The target was a DUF6894 domain-containing protein from the Rhizobium/Agrobacterium group.

Target sequence: MARYFFDLINGDGPVRDNEGQEISTREEISREVSRILSDIAREEFPERGKGAISIEVRNEHGQPVFTGRLSFQTQWHDEPEL

Starting nanobody, numbered sequentially rather than by an antibody scheme: QVQLQESGGGLVQPGSSLRLSCAASGFYIQYYNLHWVRQAPGKGPEWVSIINPQGGETNYATSVKGRFSISRDNPSKTLYLQMNSLRPEDSAVYYCARGPRSPNPVDLDYFGKYRGQGTQVTVSS

The two are predicted to dock like this:
Amino acid sequence: MARYFFDLINGDGPVRDNEGQEISTREEISREVSRILSDIAREEFPERGKGAISIEVRNEHGQPVFTGRLSFQTQWHDEPEL
Amino acid sequence: QVQLQESGGGLVQPGSSLRLSCAASGFYIQYYNLHWVRQAPGKGPEWVSIINPQGGETNYATSVKGRFSISRDNPSKTLYLQMNSLRPEDSAVYYCARGPRSPNPVDLDYFGKYRGQGTQVTVSS
């Protein structure tokens, strides 16, 4: 069991996680990243035509150990009038 | 599940102080701007204050500037509003709210999505 830090990276620049949380397995790290990405995407992507969100996981020594990235884009197609 | 719960309201006399607390859970609060918004009976919501994710940048509505102080404690997932020199016109239900992650103009419809149930502050003699 060790403490890991989940930094948020998007178009507005990085937001450091200075709190972290205790996690015991690599699978739990991956699951937590997926949960964070999903939570942020539910709020942000309906309001935007495209976006990208990354979570960079650091260990207690500041070393990156895992990265998750979610990107999304939408496009309207023109409809004929009349 | 995003949850925000306000506490610390009450009935006080003009000139008194109160400290409101907001307990947050279900999200990484260190990613977000946090806000206080208030709503008096029969009035629309009024934005009160914002604090950035790291706590170093704050701003206030002109009606409360110099009297109210916003702060946050990310380890305990708590947002605070210290209200000094309270006036009868400060009487309202106070809500803490999660804002967008970038600085934004106040969007009161946005705050309805990620806010608590509120705590009542009544300033009356």
């Amino acid at each position: 069991m060790a403490r890991y830090f989940f930094d948020l990276i998007n178009g507005d620049g990085p937001v450091r996680d200075n709190e972290g949380q205790e996690i015991s397995t690599r699978e739990e790290i991956s699951r937590e990243v997926s949960r964070i990405l999903s939570d942020i995407a539910r709020e942000e992507f309906p309001e935007r035509g495209k976006g990208a969100i990354s979570i960079e996981v650091r260990n207690e020594h500041g070393q990156p150990v895992f990265t998750g990235r979610l990107s999304f884009q939408t496009q309207w197609h023109d409809e004929p009038e009349l | 599940q995003v949850q925000l719960q306000e506490s610390g309201g009450g009935l006080v006399q003009p000139g008194s102080s109160l400290r409101l607390s907001c307990a947050a859970s279900g999200f990484y609060i260190q990613y977000y701007n946090l806000h206080w918004v208030r709503q008096a009976p029969g009035k629309g919501p009024e934005w009160v204050s914002i604090i950035n994710p790291q706590g170093g940048e704050t701003n206030y509505a002109t009606s409360v500037k110099g009297r109210f102080s916003i702060s946050r404690d990310n380890p305990s997932k708590t947002l605070y509003l210290q209200m000094n020199s309270l006036r009868p016109e400060d009487s309202a239900v106070y809500y803490c709210a999660r804002g967008p992650r970038s600085p934004n103009p106040v969007d009161l419809d946005y705050f309805g999505k990620y806010r608590g149930q509120g705590t009542q502050v009544t300033v009356s003699s």

Every structure and effect described here was computed from a model of the complex, not measured.

## Variant 1: R101Y

R101Y, in CDR3, left predicted binding essentially unchanged. The arginine had formed a salt bridge with target E44, whereas the tyrosine lay against target loop residue N10 and hydrogen-bonded to it. One interaction may have offset the other, and the starting nanobody remained the parent sequence.

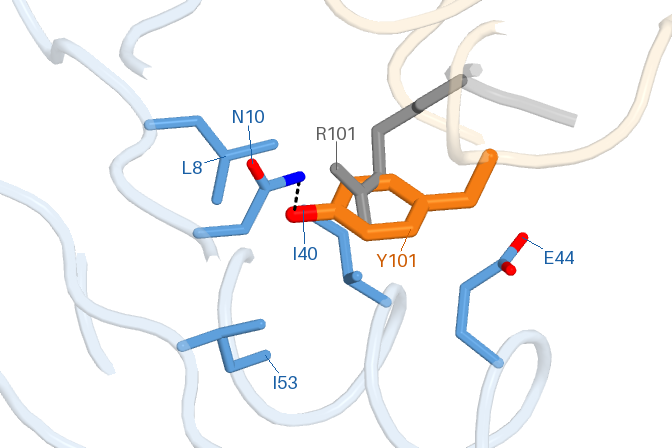
R101Y near target L8, N10, I40 and E44, with the old side chain gray, the new one orange and target residues blue. The close-ups each come from a single predicted structure, whose polar contacts are dashed; only those that persist from model to model count as bonds in the text.

## Variant 2: P53V

In CDR2, P53V was predicted to be harmless but offered no gain, so it was not kept. The proline only grazed target V15 and the valine found no lasting partner, which suggests that little was at stake.

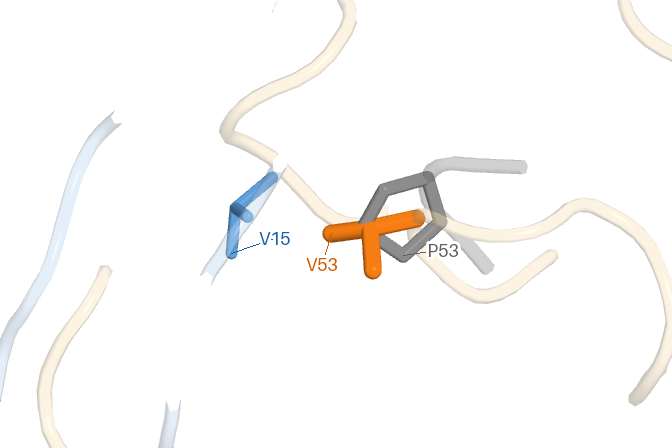
P53V beside target V15.

## Variant 3: R98M

Predicted affinity fell sharply with R98M, which was discarded. This CDR3 arginine had paired with E43 on a target helix, and with methionine the nanobody could not be placed reliably. A nonpolar side chain is probably a poor neighbor for that carboxylate.

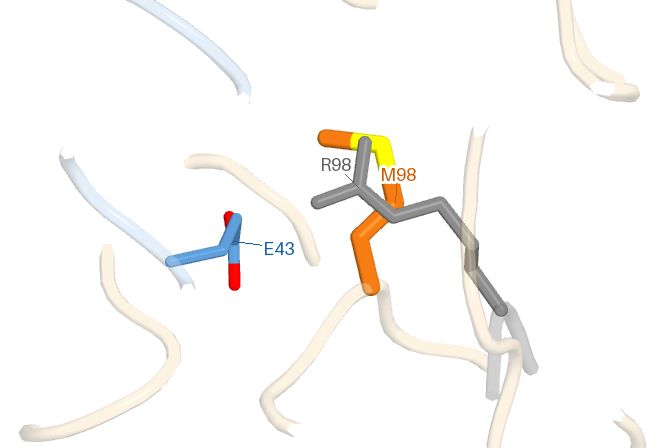
R98M beside target E43.

## Variant 4: P100K

The calculation favored P100K, and it entered the parent sequence. Neither residue at this CDR3 position held a steady contact with the target, but the pose shifted. Binder Y28 gained packing against target D39, binder P53 settled on target V15, and binder Q54 hydrogen-bonded to the backbone of target R16. Meanwhile, binder Y28 lost its hydrogen bond to target Q21, and binder Y31 its contact with target I40. The benefit was presumably indirect, perhaps from freeing the loop of a proline or adding positive charge near an acidic surface.

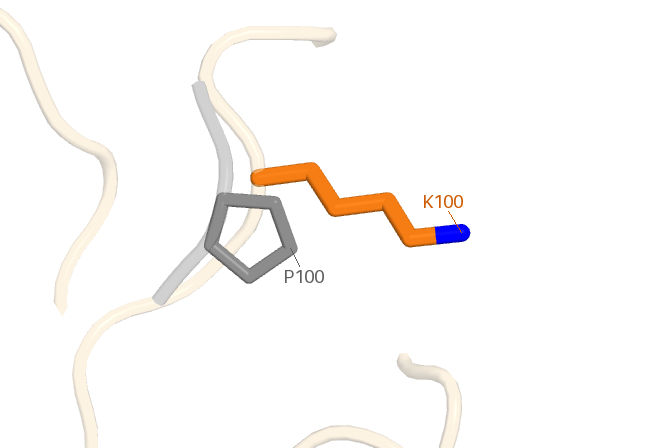
P100K, with no target residue close enough to draw.

## Variant 5: Y31G

Y31G, in CDR1, was predicted to diminish binding greatly and was dropped. The tyrosine had rested against target L8, V15 and I36 while hydrogen-bonding to the backbone of target F6. Glycine has no side chain for either job, and no dependable pose emerged.

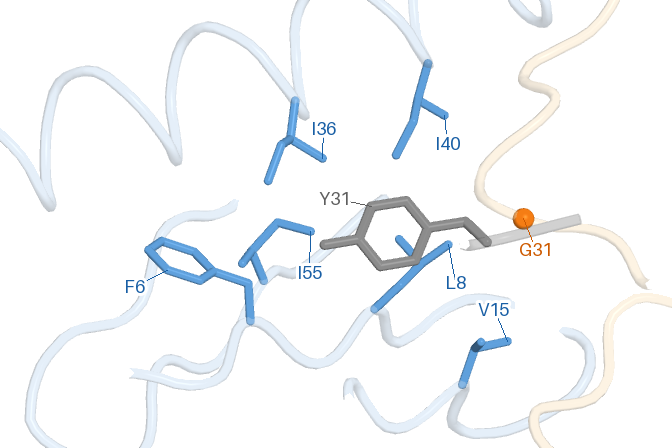
Y31G among target F6, L8, V15, I36, I40 and I55.

## Variant 6: K113Y

With K113Y, predicted affinity hardly moved. The CDR3 lysine's salt bridge to target E47 gave way to a glancing tyrosine contact. However, binder K100 took over the pairing with E47, and binder Y114 hydrogen-bonded to target E43, which may have compensated. The parent sequence kept K113.

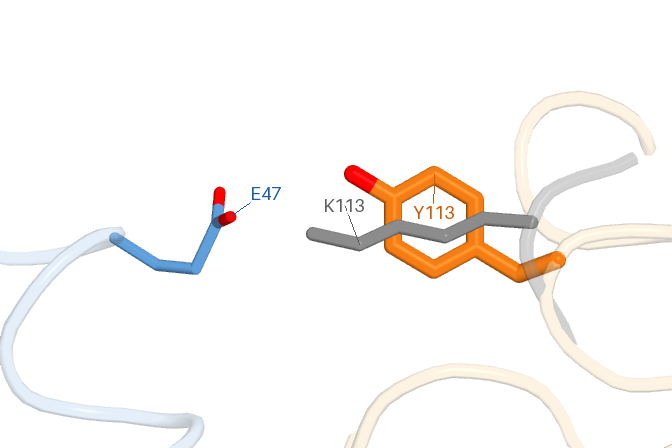
K113Y beside target E47.

## Variant 7: Y28T

Y28T was strongly disfavored by the calculation and set aside. The CDR1 tyrosine had lain along the target helix at I36 and D39, whereas the threonine variant had no convincing placement. A short, branched side chain probably could not cover the same surface.

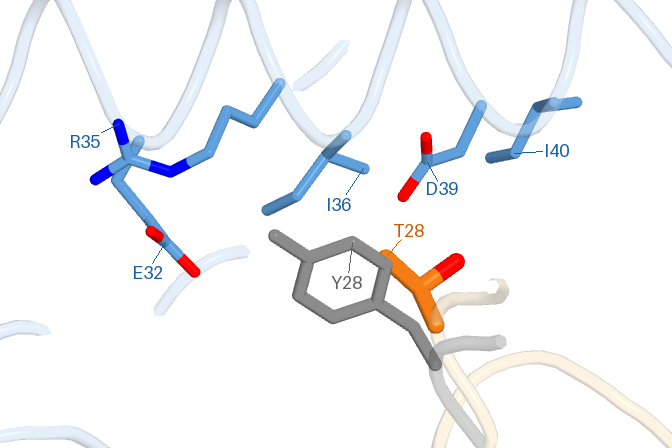
Y28T near target E32, R35, I36, D39 and I40.

## Variant 8: Q30K

Predicted affinity rose with Q30K, which joined P100K in the parent sequence. The CDR1 glutamine had merely brushed target V15, but the lysine packed against target loop residue D17 and formed a salt bridge with it. This new charge pair apparently outweighed the loss of the one between binder K113 and target E47.

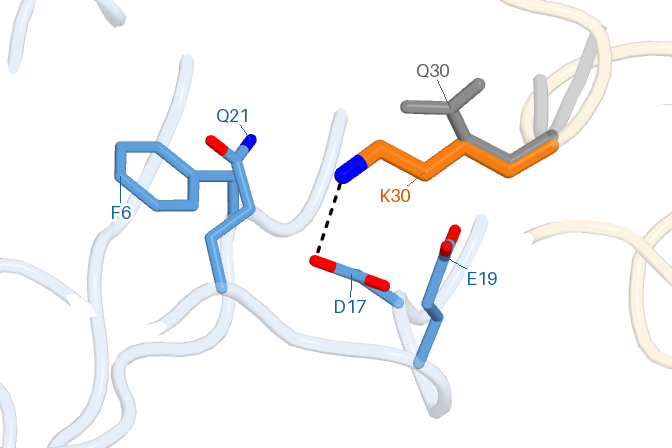
Q30K near target F6, D17, E19 and Q21.

## Variant 9: Y28D

Y28D was predicted to be very harmful and was not retained. The aspartate made a salt bridge with target R35, but it gave up the ring's packing on target I36 and D39 and put a negative charge near D39. Lost packing and repulsion likely cost more than the ion pair returned.

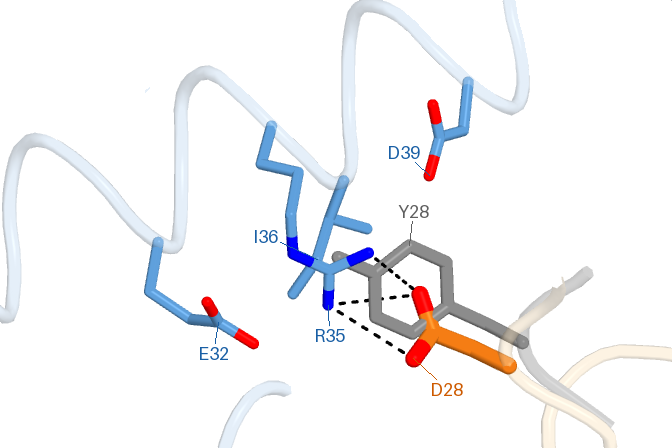
Y28D near target E32, R35, I36 and D39.

## Variant 10: Y31D

Predicted binding was greatly reduced by Y31D, so the tyrosine stayed. The variant could not be positioned with confidence. Aspartate seems ill suited to the hydrophobic patch of target L8, V15 and I36, and is probably too short to reproduce the hydrogen bond to the target F6 backbone.

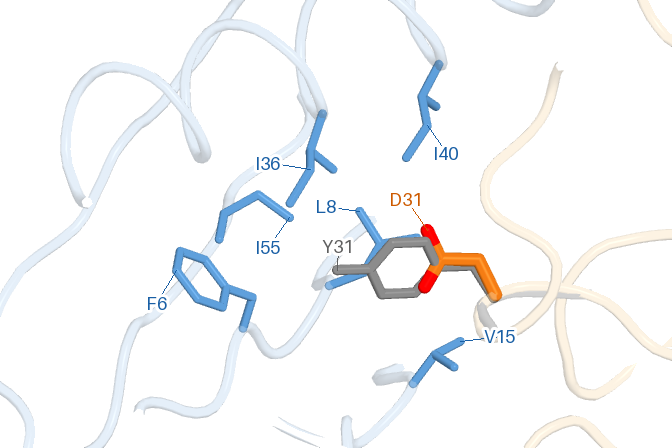
Y31D laid onto the earlier design's pose, among target F6, L8, V15, I36, I40 and I55.

## Variant 11: R98H

R98H came out about neutral in the calculation and was not adopted. Histidine kept only a marginal contact with target E43 in place of the salt bridge, while binder Y114 gained a hydrogen bond to E43 and binder Y31 packed on target I40. The salt bridge was therefore dispensable in this background. Histidine's polarity might explain the contrast with methionine, although the parent sequence had also changed in between.

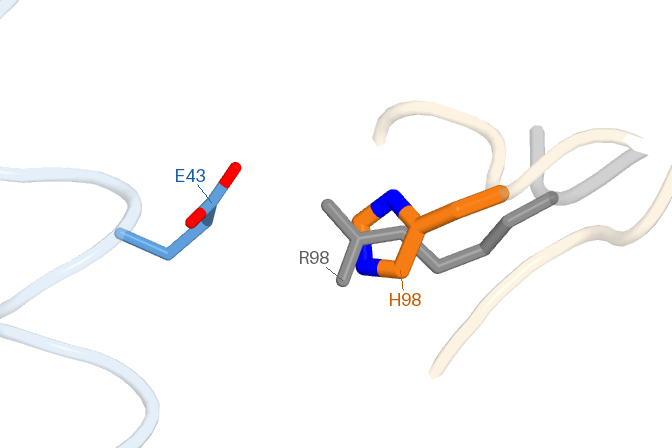
R98H beside target E43.

## Variant 12: Y114M

The CDR3 substitution Y114M made no appreciable difference to predicted binding. The tyrosine had only skimmed target E43 and the methionine held no consistent contact, as might be expected at the edge of an interface. The parent sequence retained Y114.

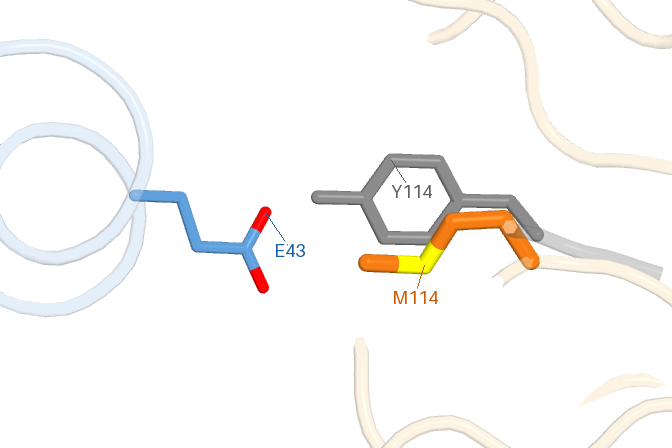
Y114M beside target E43.

## Variant 13: Y31N

Y31N caused a steep fall in predicted affinity and was rejected. The modelled pose was too uncertain to assign contacts. Since asparagine is neutral, charge alone was unlikely to explain the aspartate result; the common factor was loss of the tyrosine that spanned target F6, L8, V15 and I36.

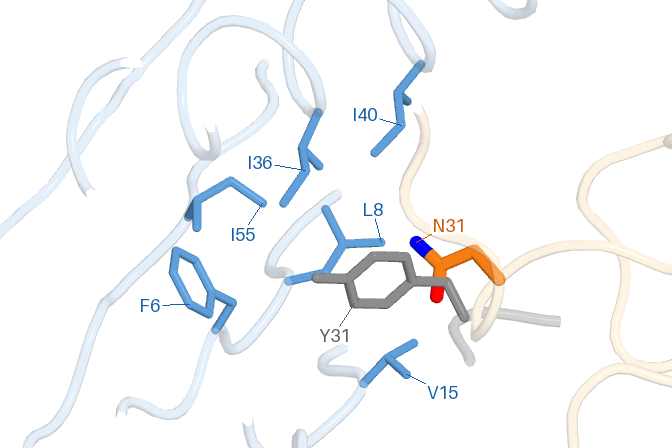
Y31N among target F6, L8, V15, I36, I40 and I55.

## Variant 14: Y28N

The calculation heavily disfavored Y28N, leaving the parent sequence as it was. Where tyrosine had packed on target I36 and D39, asparagine made only faint contact with them and with target R35. Together with threonine and aspartate, this suggested that the site needs a large packing surface.

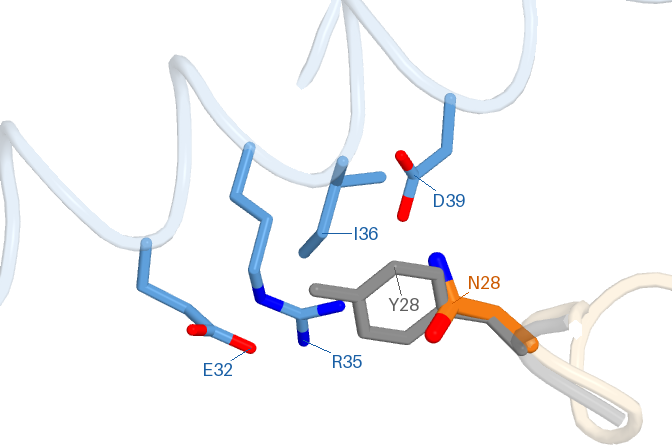
Y28N near target E32, R35, I36 and D39.

## Variant 15: Y31M

Predicted binding was far weaker with Y31M, which was not carried forward. Methionine could in principle suit target L8, V15 and I36, yet it gave no trustworthy pose. Hydrophobicity alone seemed insufficient: the flat ring, the hydrogen bond to the target F6 backbone, or both probably mattered.

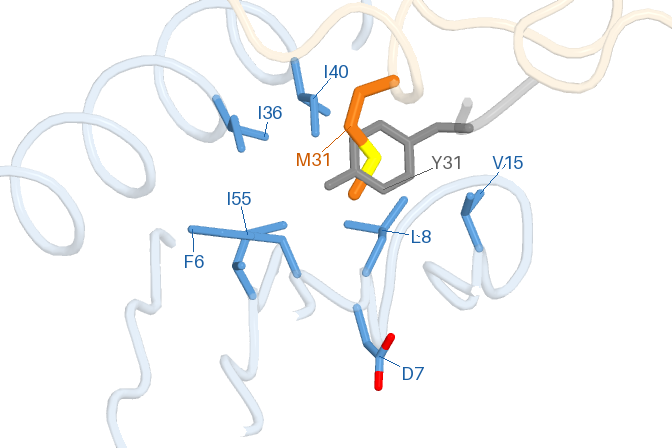
Y31M among target F6, D7, L8, V15, I36, I40 and I55.

## Variant 16: R101T

R101T was predicted to boost binding and was taken into the parent sequence. Arginine had packed on target L8 and formed a salt bridge with target E44. Threonine nestled against target L8, I40 and E44, and hydrogen-bonded to target N10 and E44 through both its side chain and its backbone. Binder Y31, S102 and Y114 also gained packing on target I40, D12 and E43, respectively. The smaller residue may have let CDR3 sit closer than arginine or tyrosine allowed.

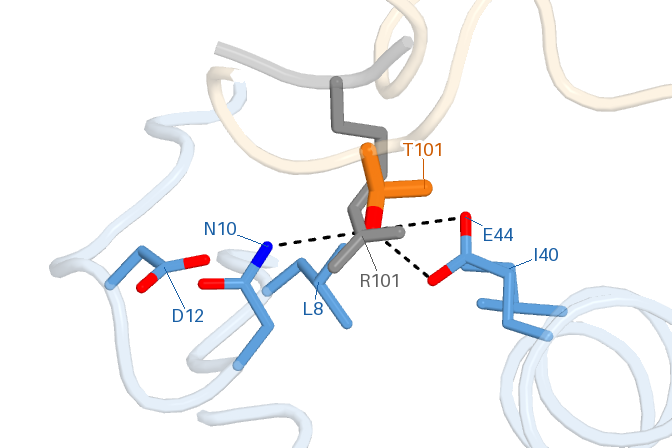
R101T near target L8, N10, D12, I40 and E44.

## What the predictions favor

The best design combined Q30K, P100K and R101T. Its predicted binding was much improved over the start, although the modelled interface was only moderately confident.

Final sequence: QVQLQESGGGLVQPGSSLRLSCAASGFYIKYYNLHWVRQAPGKGPEWVSIINPQGGETNYATSVKGRFSISRDNPSKTLYLQMNSLRPEDSAVYYCARGKTSPNPVDLDYFGKYRGQGTQVTVSS

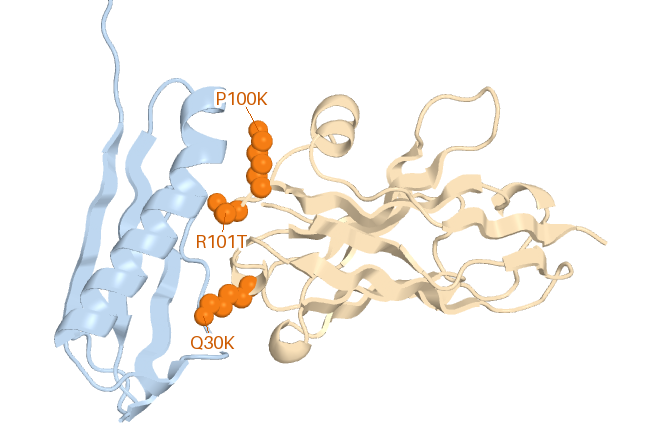
The whole final complex, with the target pale blue, the binder pale orange and side chains that differ from the start as orange spheres.

The predictions favor a binder anchored by two CDR1 tyrosines. Y31 covers target L8, V15, I36 and I40 and hydrogen-bonds to the target F6 backbone, while Y28 lies on target I36 and D39 and hydrogen-bonds to target E32. Small or polar replacements were strongly disfavored at both, as was methionine at 31; other aromatic residues were not tried.

Around this core, the acidic target is predicted to prefer basic or polar partners: lysine at binder position 30 for target D17, arginine or histidine rather than methionine at 98 for target E43, and a compact hydrogen-bonding threonine at 101 for target N10 and E44. Lysine is also favored over proline at binder position 100, apparently indirectly, while positions 53, 113 and 114 each tolerated the one substitution tried. Trading tyrosine packing for a salt bridge, especially beside a like charge, is predicted to be a poor exchange.